Nanobody mutations against a bacterial dihydrodiol dehydrogenase

A proline in a short helical turn marks the site studied here on a bacterial dihydrodiol dehydrogenase, whose sequence may represent just one domain. Beside it lie strands bearing several arginines, a glutamate and some valines, along with the protein's N-terminal segment. All structures and binding effects below are computed predictions, with no laboratory measurement behind them.

Target sequence: MSDANDGIVRVGESFGIGNEFTGVRVRKVWTRQGERLELSVPRRGYRILLDAMQLEIVAAQEPEKFSELFARKLGSEDE

Starting nanobody: EVQLVESGGGLVQAGGSLRLSCVASGITLRNKYLAWYRQPPGNERDWVATIDLAEIDYADSVKGRFTVSRDNAKNTLYLQMNSLEPEDTATYYCWDFNNKIWGQGTLVTVSS

Predicted complex (target, then binder):
Amino acid sequence: MSDANDGIVRVGESFGIGNEFTGVRVRKVWTRQGERLELSVPRRGYRILLDAMQLEIVAAQEPEKFSELFARKLGSEDE
Amino acid sequence: EVQLVESGGGLVQAGGSLRLSCVASGITLRNKYLAWYRQPPGNERDWVATIDLAEIDYADSVKGRFTVSRDNAKNTLYLQMNSLEPEDTATYYCWDFNNKIWGQGTLVTVSS
């Protein structure tokens, strides 16, 4: 089993986006493999690094797609 | 084998202090995005603190009382807990966001 290493060599300043239910920490990071956006939700134990191609995919979505994903996660009927 | 092993828990009176350790084997903790969580009896696991390359952040309920640190030479993450209160009673877990691995936990009981 390999030790997971995201290769981060520099991090930008972080900022938060939140509401009364959740909060997300956001920052740009530089890795040996290129630039990434880091999203983390410490309260939930979530963290992801997204590259530019993945961010382009995100930007192409309609907001309703995320509402569907969120509803599915909360009340999952898909097993 | 990859493991995180917490230790240092025990019974302590309110106002007391404990230092928890999380020792890693099979992985290194240097430059990792790490966290402490706690699970009070009969409740969900709650976030306590995170540490990464640049930032250390704390839950509001523990700010000023708890301190996270990392000793890369000993491959160990620490949680110094001061001014302990009965509501700090929980099983404490360390978490590595990079490797997505939990420790097995160490129980802290704070008596009034």

Residues are numbered sequentially along each chain, not by an antibody scheme. All mutations are in the nanobody, and each mutant is compared with the template, the best design up to that point.

(1) K32Y/D52E changes two charged residues. K32 in CDR1 forms a salt bridge with target D3, while D52 in CDR2 pairs with target R25 and R27 but lies near the like charge of E38. The mutant is predicted to bind far worse and has no reliable placement on the target. Losing the lysine's charge or lengthening the acid could be responsible.

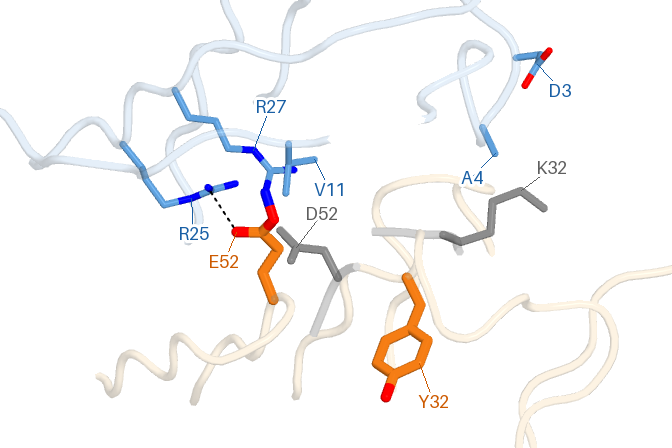
K32Y/D52E near target D3, R25 and R27, with old side chains in gray, new ones in orange and target residues in blue. Dashes in these pictures mark polar contacts in a single prediction; only those that persist from model to model count as bonds in the text.

(2) D52Y alone puts an aromatic ring in place of the aspartate that bridges target R25 and R27. It scores far below the template, with no dependable binding mode. In this background, tyrosine apparently cannot make up for the two salt bridges.

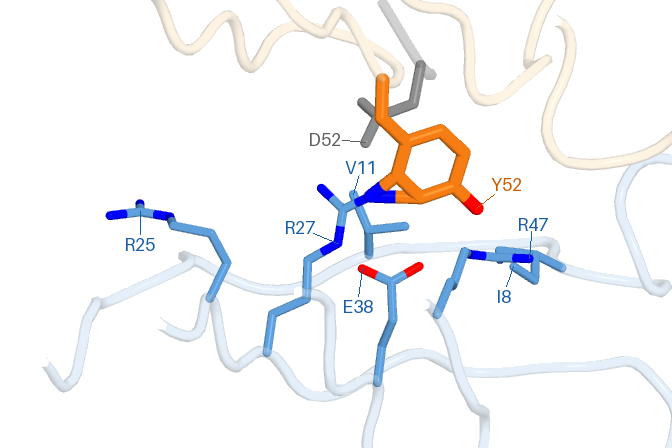
D52Y with target V11, R25, R27 and E38.

(3) D52G/N98Q removes the same arginine-binding side chain and lengthens N98 in CDR3, which hydrogen bonds to target D6. The pair is expected to hurt badly, and the complex is left uncertain. Glycine offers the arginines no charge, though the longer amide may also fit poorly.

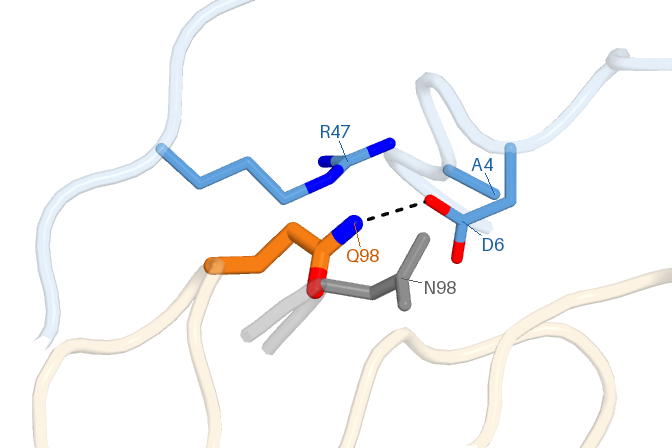
N98Q with target A4, D6 and R47.

(4) D57E/N98L extends the CDR2 aspartate that pairs with target R25 and replaces the asparagine bonded to target D6. Predicted binding is much weaker, and no clear pose emerges. Leucine cannot supply that side-chain hydrogen bond, but its effect is inseparable from that of the longer acid.

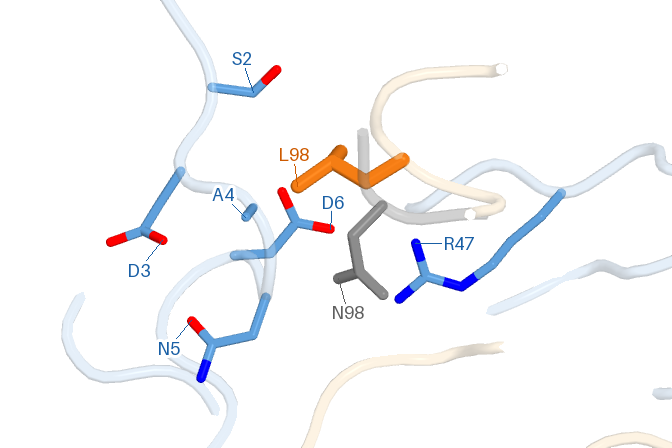
N98L with target D3, A4, N5, D6 and R47.

(5) D52Y/L53W alters neighbors in CDR2: D52, the partner of target R25 and R27, and L53, which rests on target I8 and V11. The mutant is predicted to bind better and becomes the template. Y52 lies against target V11, R27 and E38 and hydrogen bonds to E38, while W53 covers V9 and V11. Nanobody E55 moves its salt bridge from target R25 to R27, and nanobody Y33 loses contact with R25. Since D52Y alone scores far lower, the tryptophan appears to make the difference, perhaps by seating the loop on the valines so that tyrosine fits. L53W is not tested alone.

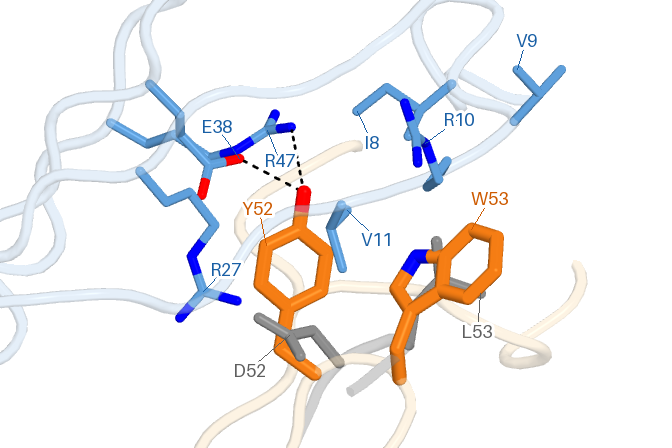
D52Y/L53W with target V9, V11, R27 and E38.

(6) F97Q replaces the CDR3 ring that lies across target G45, Y46 and R47. This is expected to hurt greatly, and the nanobody can no longer be placed with confidence. A flexible, polar glutamine probably cannot reproduce the ring's broad, flat packing.

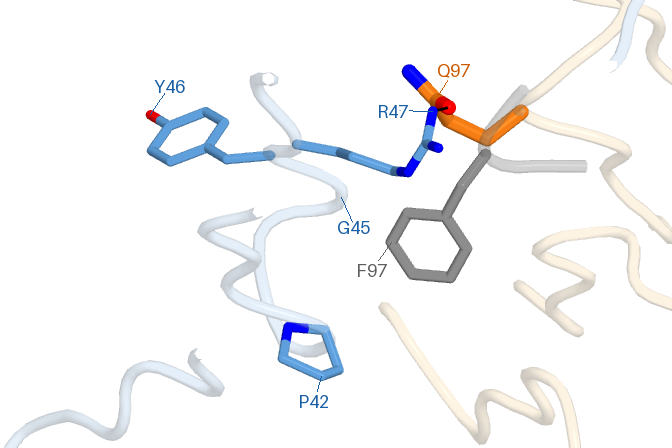
F97Q with target P42, G45, Y46 and R47.

(7) Y33H/N98I changes Y33 in CDR1, which contacts target E38, S40 and R47 and hydrogen bonds to S40, and N98, which in this template only brushes target A4, N5, D6 and R47. The mutant scores far below the template and lacks a trustworthy pose. The shorter histidine may fail to reach S40, although isoleucine could share the blame.

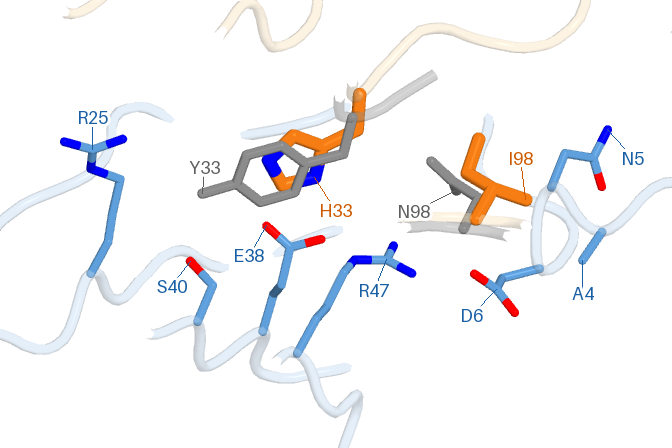
Y33H/N98I laid onto the template's pose, with target D6, E38, S40 and R47.

(8) I27D/K100D introduces acids at I27 in CDR1, which touches target D3, and K100 in CDR3, which grazes target R47. Binding is predicted to be much worse, with no settled arrangement of the two proteins. Repulsion between D27 and target D3 is plausible, but the charge reversal at position 100 may also matter.

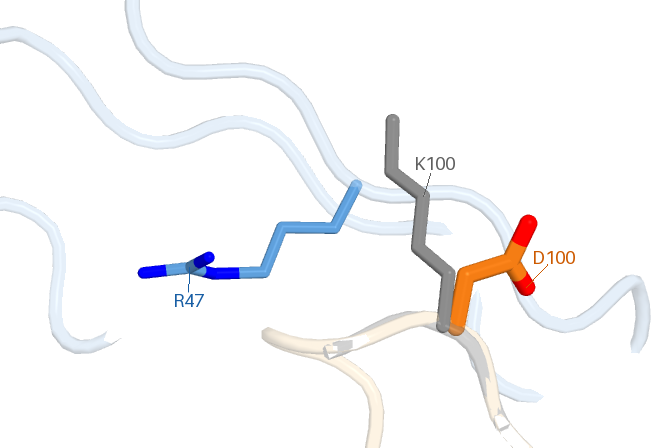
K100D laid onto the template's pose, with target R47.

(9) G26S/K32L changes two CDR1 residues. G26 has no consistent target contact, whereas K32 pairs with target D3 and touches N5. The mutant scores above the template and replaces it. S26 remains uninvolved, and L32 keeps the contact with N5 without the salt bridge. Nanobody I27 shifts from target D3 to A4, W53 adds target R10, and F97 adds target P42, while nanobody V2 and T28 release target M1 and D3. The new packing may outweigh the lost polar contacts, but neither mutation can be credited separately.

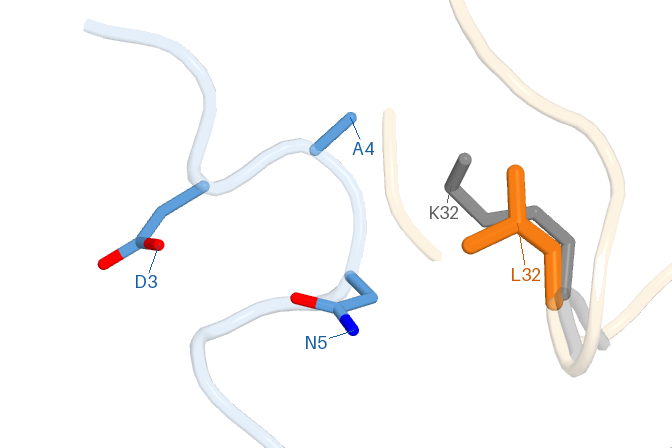
K32L with target D3, A4 and N5.

(10) E55D/N99Y shortens the CDR2 glutamate that bonds to target S14 and R27, and enlarges N99 in CDR3, which sits against target A4 and hydrogen bonds to its backbone. A large loss of binding is predicted, and no convincing pose remains. Aspartate may fall short of its partners, tyrosine may disturb the fit at A4, or both.

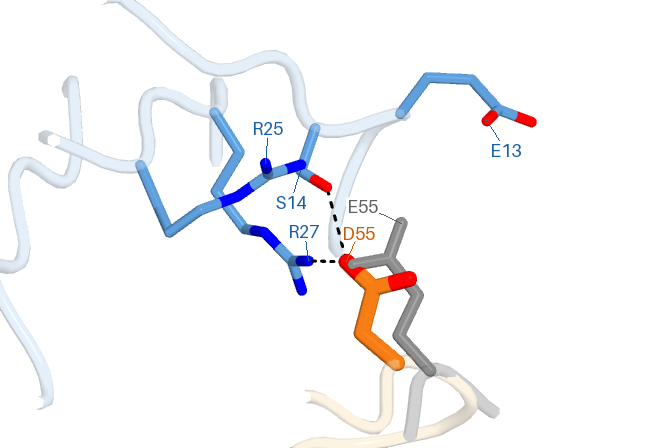
E55D with target S14, R25 and R27.

(11) Y52H substitutes a smaller ring for the tyrosine that lies on target V11, R27 and E38 and hydrogen bonds to E38. The change is expected to hurt severely. H52 makes a hydrogen bond to R27 but loses the packing and the bond to E38, and nanobody K100 loses its bond to the target R47 backbone. Alongside W53, this position seems to need tyrosine's reach and hydroxyl.

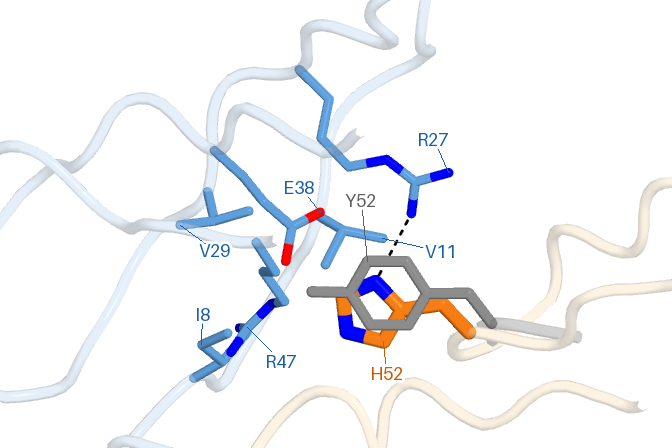
Y52H with target V11, R27 and E38.

(12) L32F/F97M replaces L32, which touches target N5, and F97, which spans target P42, G45, Y46 and R47. The mutant is predicted to bind far worse, and its position on the target is unresolved. As with F97Q, loss of the flat ring is a likely cause, though added bulk at position 32 could contribute.

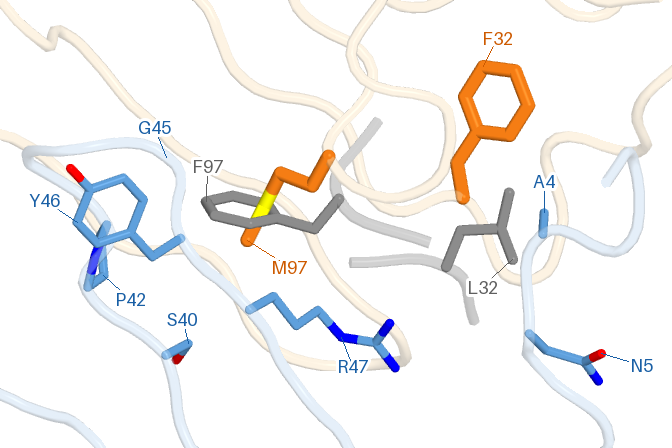
L32F/F97M with target N5, P42, G45, Y46 and R47.

(13) L32H/Y52Q puts polar side chains in place of the leucine on target N5 and the tyrosine on target V11, R27 and E38. It falls far below the template in score, without a credible pose. Glutamine lacks tyrosine's length and packing surface, which would agree with Y52H, but the role of H32 is unknown.

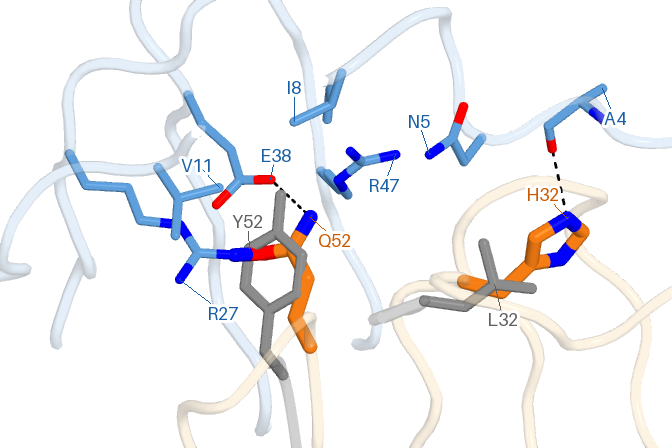
L32H/Y52Q with target N5, V11, R27 and E38.

(14) Y52D/F97L restores the original aspartate at the contact with target V11, R27 and E38, and trims the residue covering target P42 and G45 to R47. Together they are expected to hurt substantially, and no reliable complex is obtained. Two packing rings disappear at once, and D52 may again face the negative charge of E38.

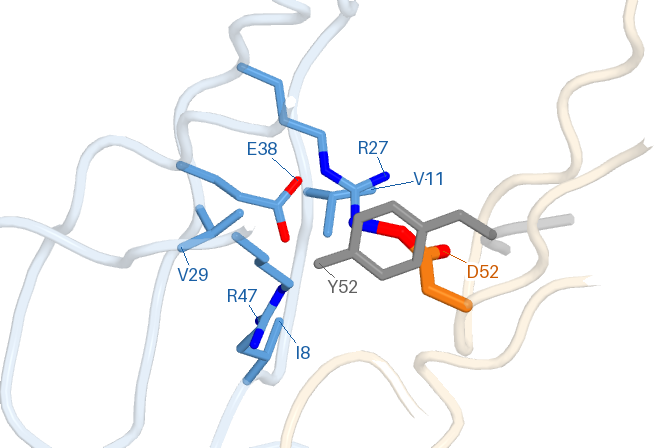
Y52D with target V11, R27 and E38.

(15) T50Y enlarges a CDR2 threonine that only skims target P42 in the current template. The mutant is predicted to bind better and is carried forward. Y50 packs against P42, with no other contact changes noted. Aromatic faces pair well with proline rings, so the tyrosine probably fills space that threonine leaves open.

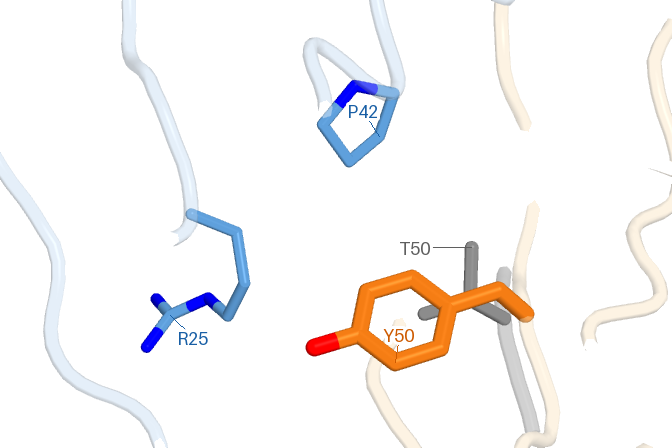
T50Y with target R25 and P42.

(16) T28V/N99W changes T28 in CDR1, in marginal contact with target M1, and N99, the partner of the target A4 backbone. The result scores far below the template. V28 makes no lasting contact, W99 rests on M1 and A4 without the backbone hydrogen bond, and nanobody Y52 gains a bond to target R47. The added contacts may not compensate for the lost bond, though T28V could also be costly.

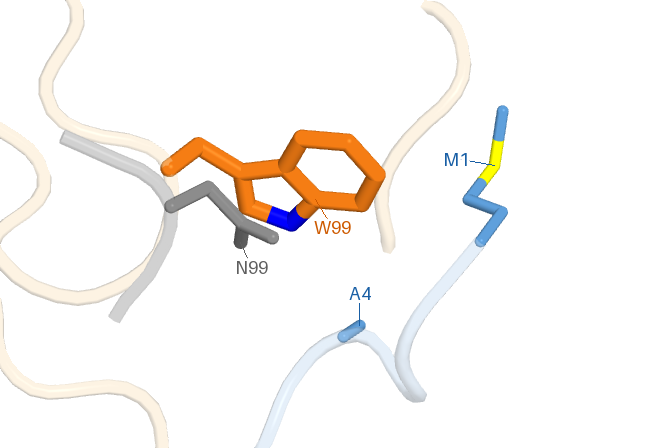
N99W with target M1 and A4.

(17) N99H alone replaces the amide that touches target A4 and bonds to its backbone. Predicted binding is worse. H99 still touches A4, but the hydrogen bond disappears, as does the packing of nanobody I27 on A4. Asparagine's compact geometry seems better suited to holding this stretch of the target.

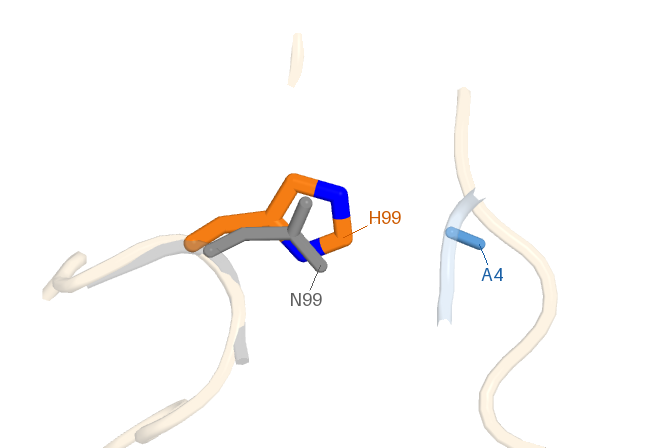
N99H with target A4.

(18) T28F/N99E again alters the threonine that grazes target M1 and the asparagine bonded to target A4. The mutant is predicted to bind much worse. F28 packs against M1 and forms a backbone-to-backbone hydrogen bond with target S2, and nanobody Y52 bonds to target R47. E99 touches A4 without a hydrogen bond, and nanobody I27 loses A4. The losses resemble those of N99H, although the contacts do not explain the larger drop.

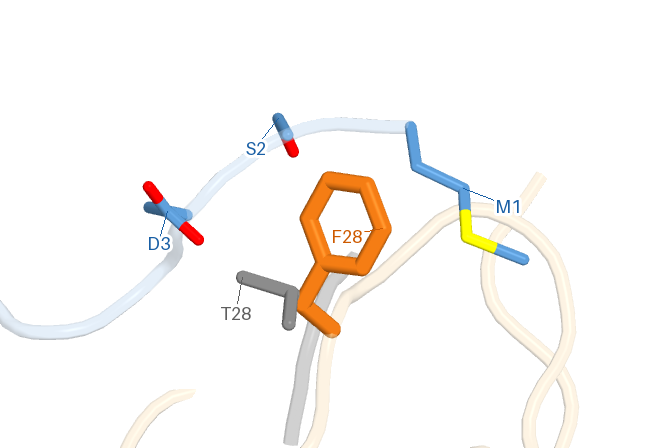
T28F with target M1, S2 and D3.

(19) N98D places a negative charge on the residue that hydrogen bonds to target D6. It is expected to hurt. D98 touches target N5 and forms a salt bridge with R47, but sits close to the like-charged D6. Nanobody L32 gains contact with target A4 and Y52 bonds to R47, while nanobody W95 and N99 lose their bonds to the backbones of target G45 and A4. Repulsion and the lost hydrogen bonds probably outweigh the salt bridge.

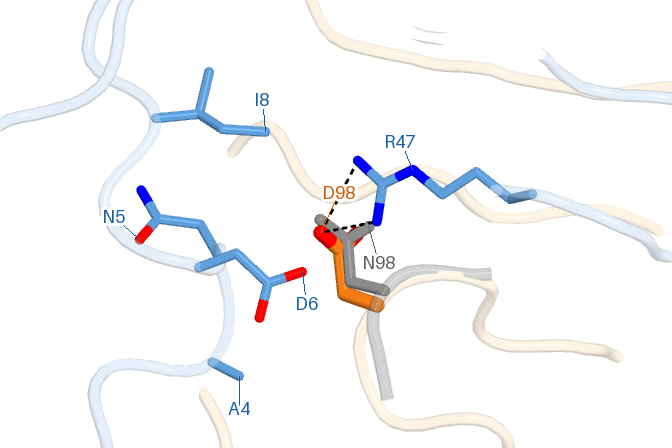
N98D with target A4, N5, D6 and R47.

The best design overall is mutant 15, which carries G26S/K32L/T50Y/D52Y/L53W. It is predicted to bind far better than the starting nanobody, with moderate confidence in the modelled interface.

Final nanobody: EVQLVESGGGLVQAGGSLRLSCVASSITLRNLYLAWYRQPPGNERDWVAYIYWAEIDYADSVKGRFTVSRDNAKNTLYLQMNSLEPEDTATYYCWDFNNKIWGQGTLVTVSS

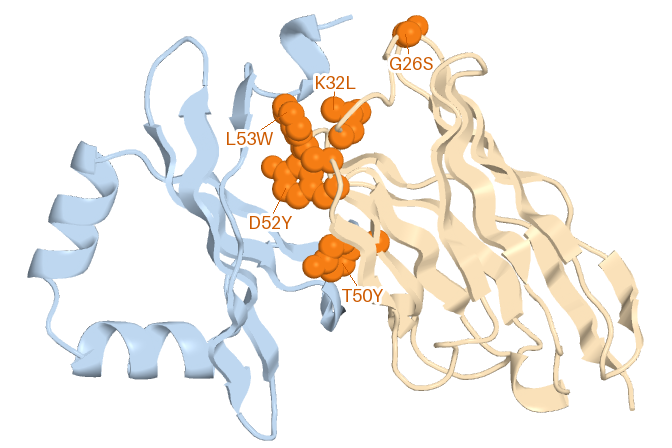
The whole final complex, with the target in pale blue, the nanobody in pale orange and side chains that differ from the start as orange spheres.

The predictions favor aromatic coverage of this target. Nanobody Y50 joins framework Y37 and W47 around target P42, F97 lies over target G45 to R47, and Y33 spans target E38, S40 and R47. Y52 and W53 cover the strand surface around target V11, with the tyrosine hydroxyl bonded to E38, and this tyrosine is favored only in designs that also have the tryptophan. L32, introduced together with S26, provides modest packing on target N5.

Around these contacts, the predictions favor well-matched polar groups: nanobody N98 for target D6, N99 for the target A4 backbone, and E55 for target S14 and R27, although E55 is never varied alone. They disfavor smaller or non-aromatic replacements for Y52 and F97, larger residues at position 99, and an acid beside target D6. Despite the site's many arginines, a new salt bridge does not by itself ensure better predicted binding.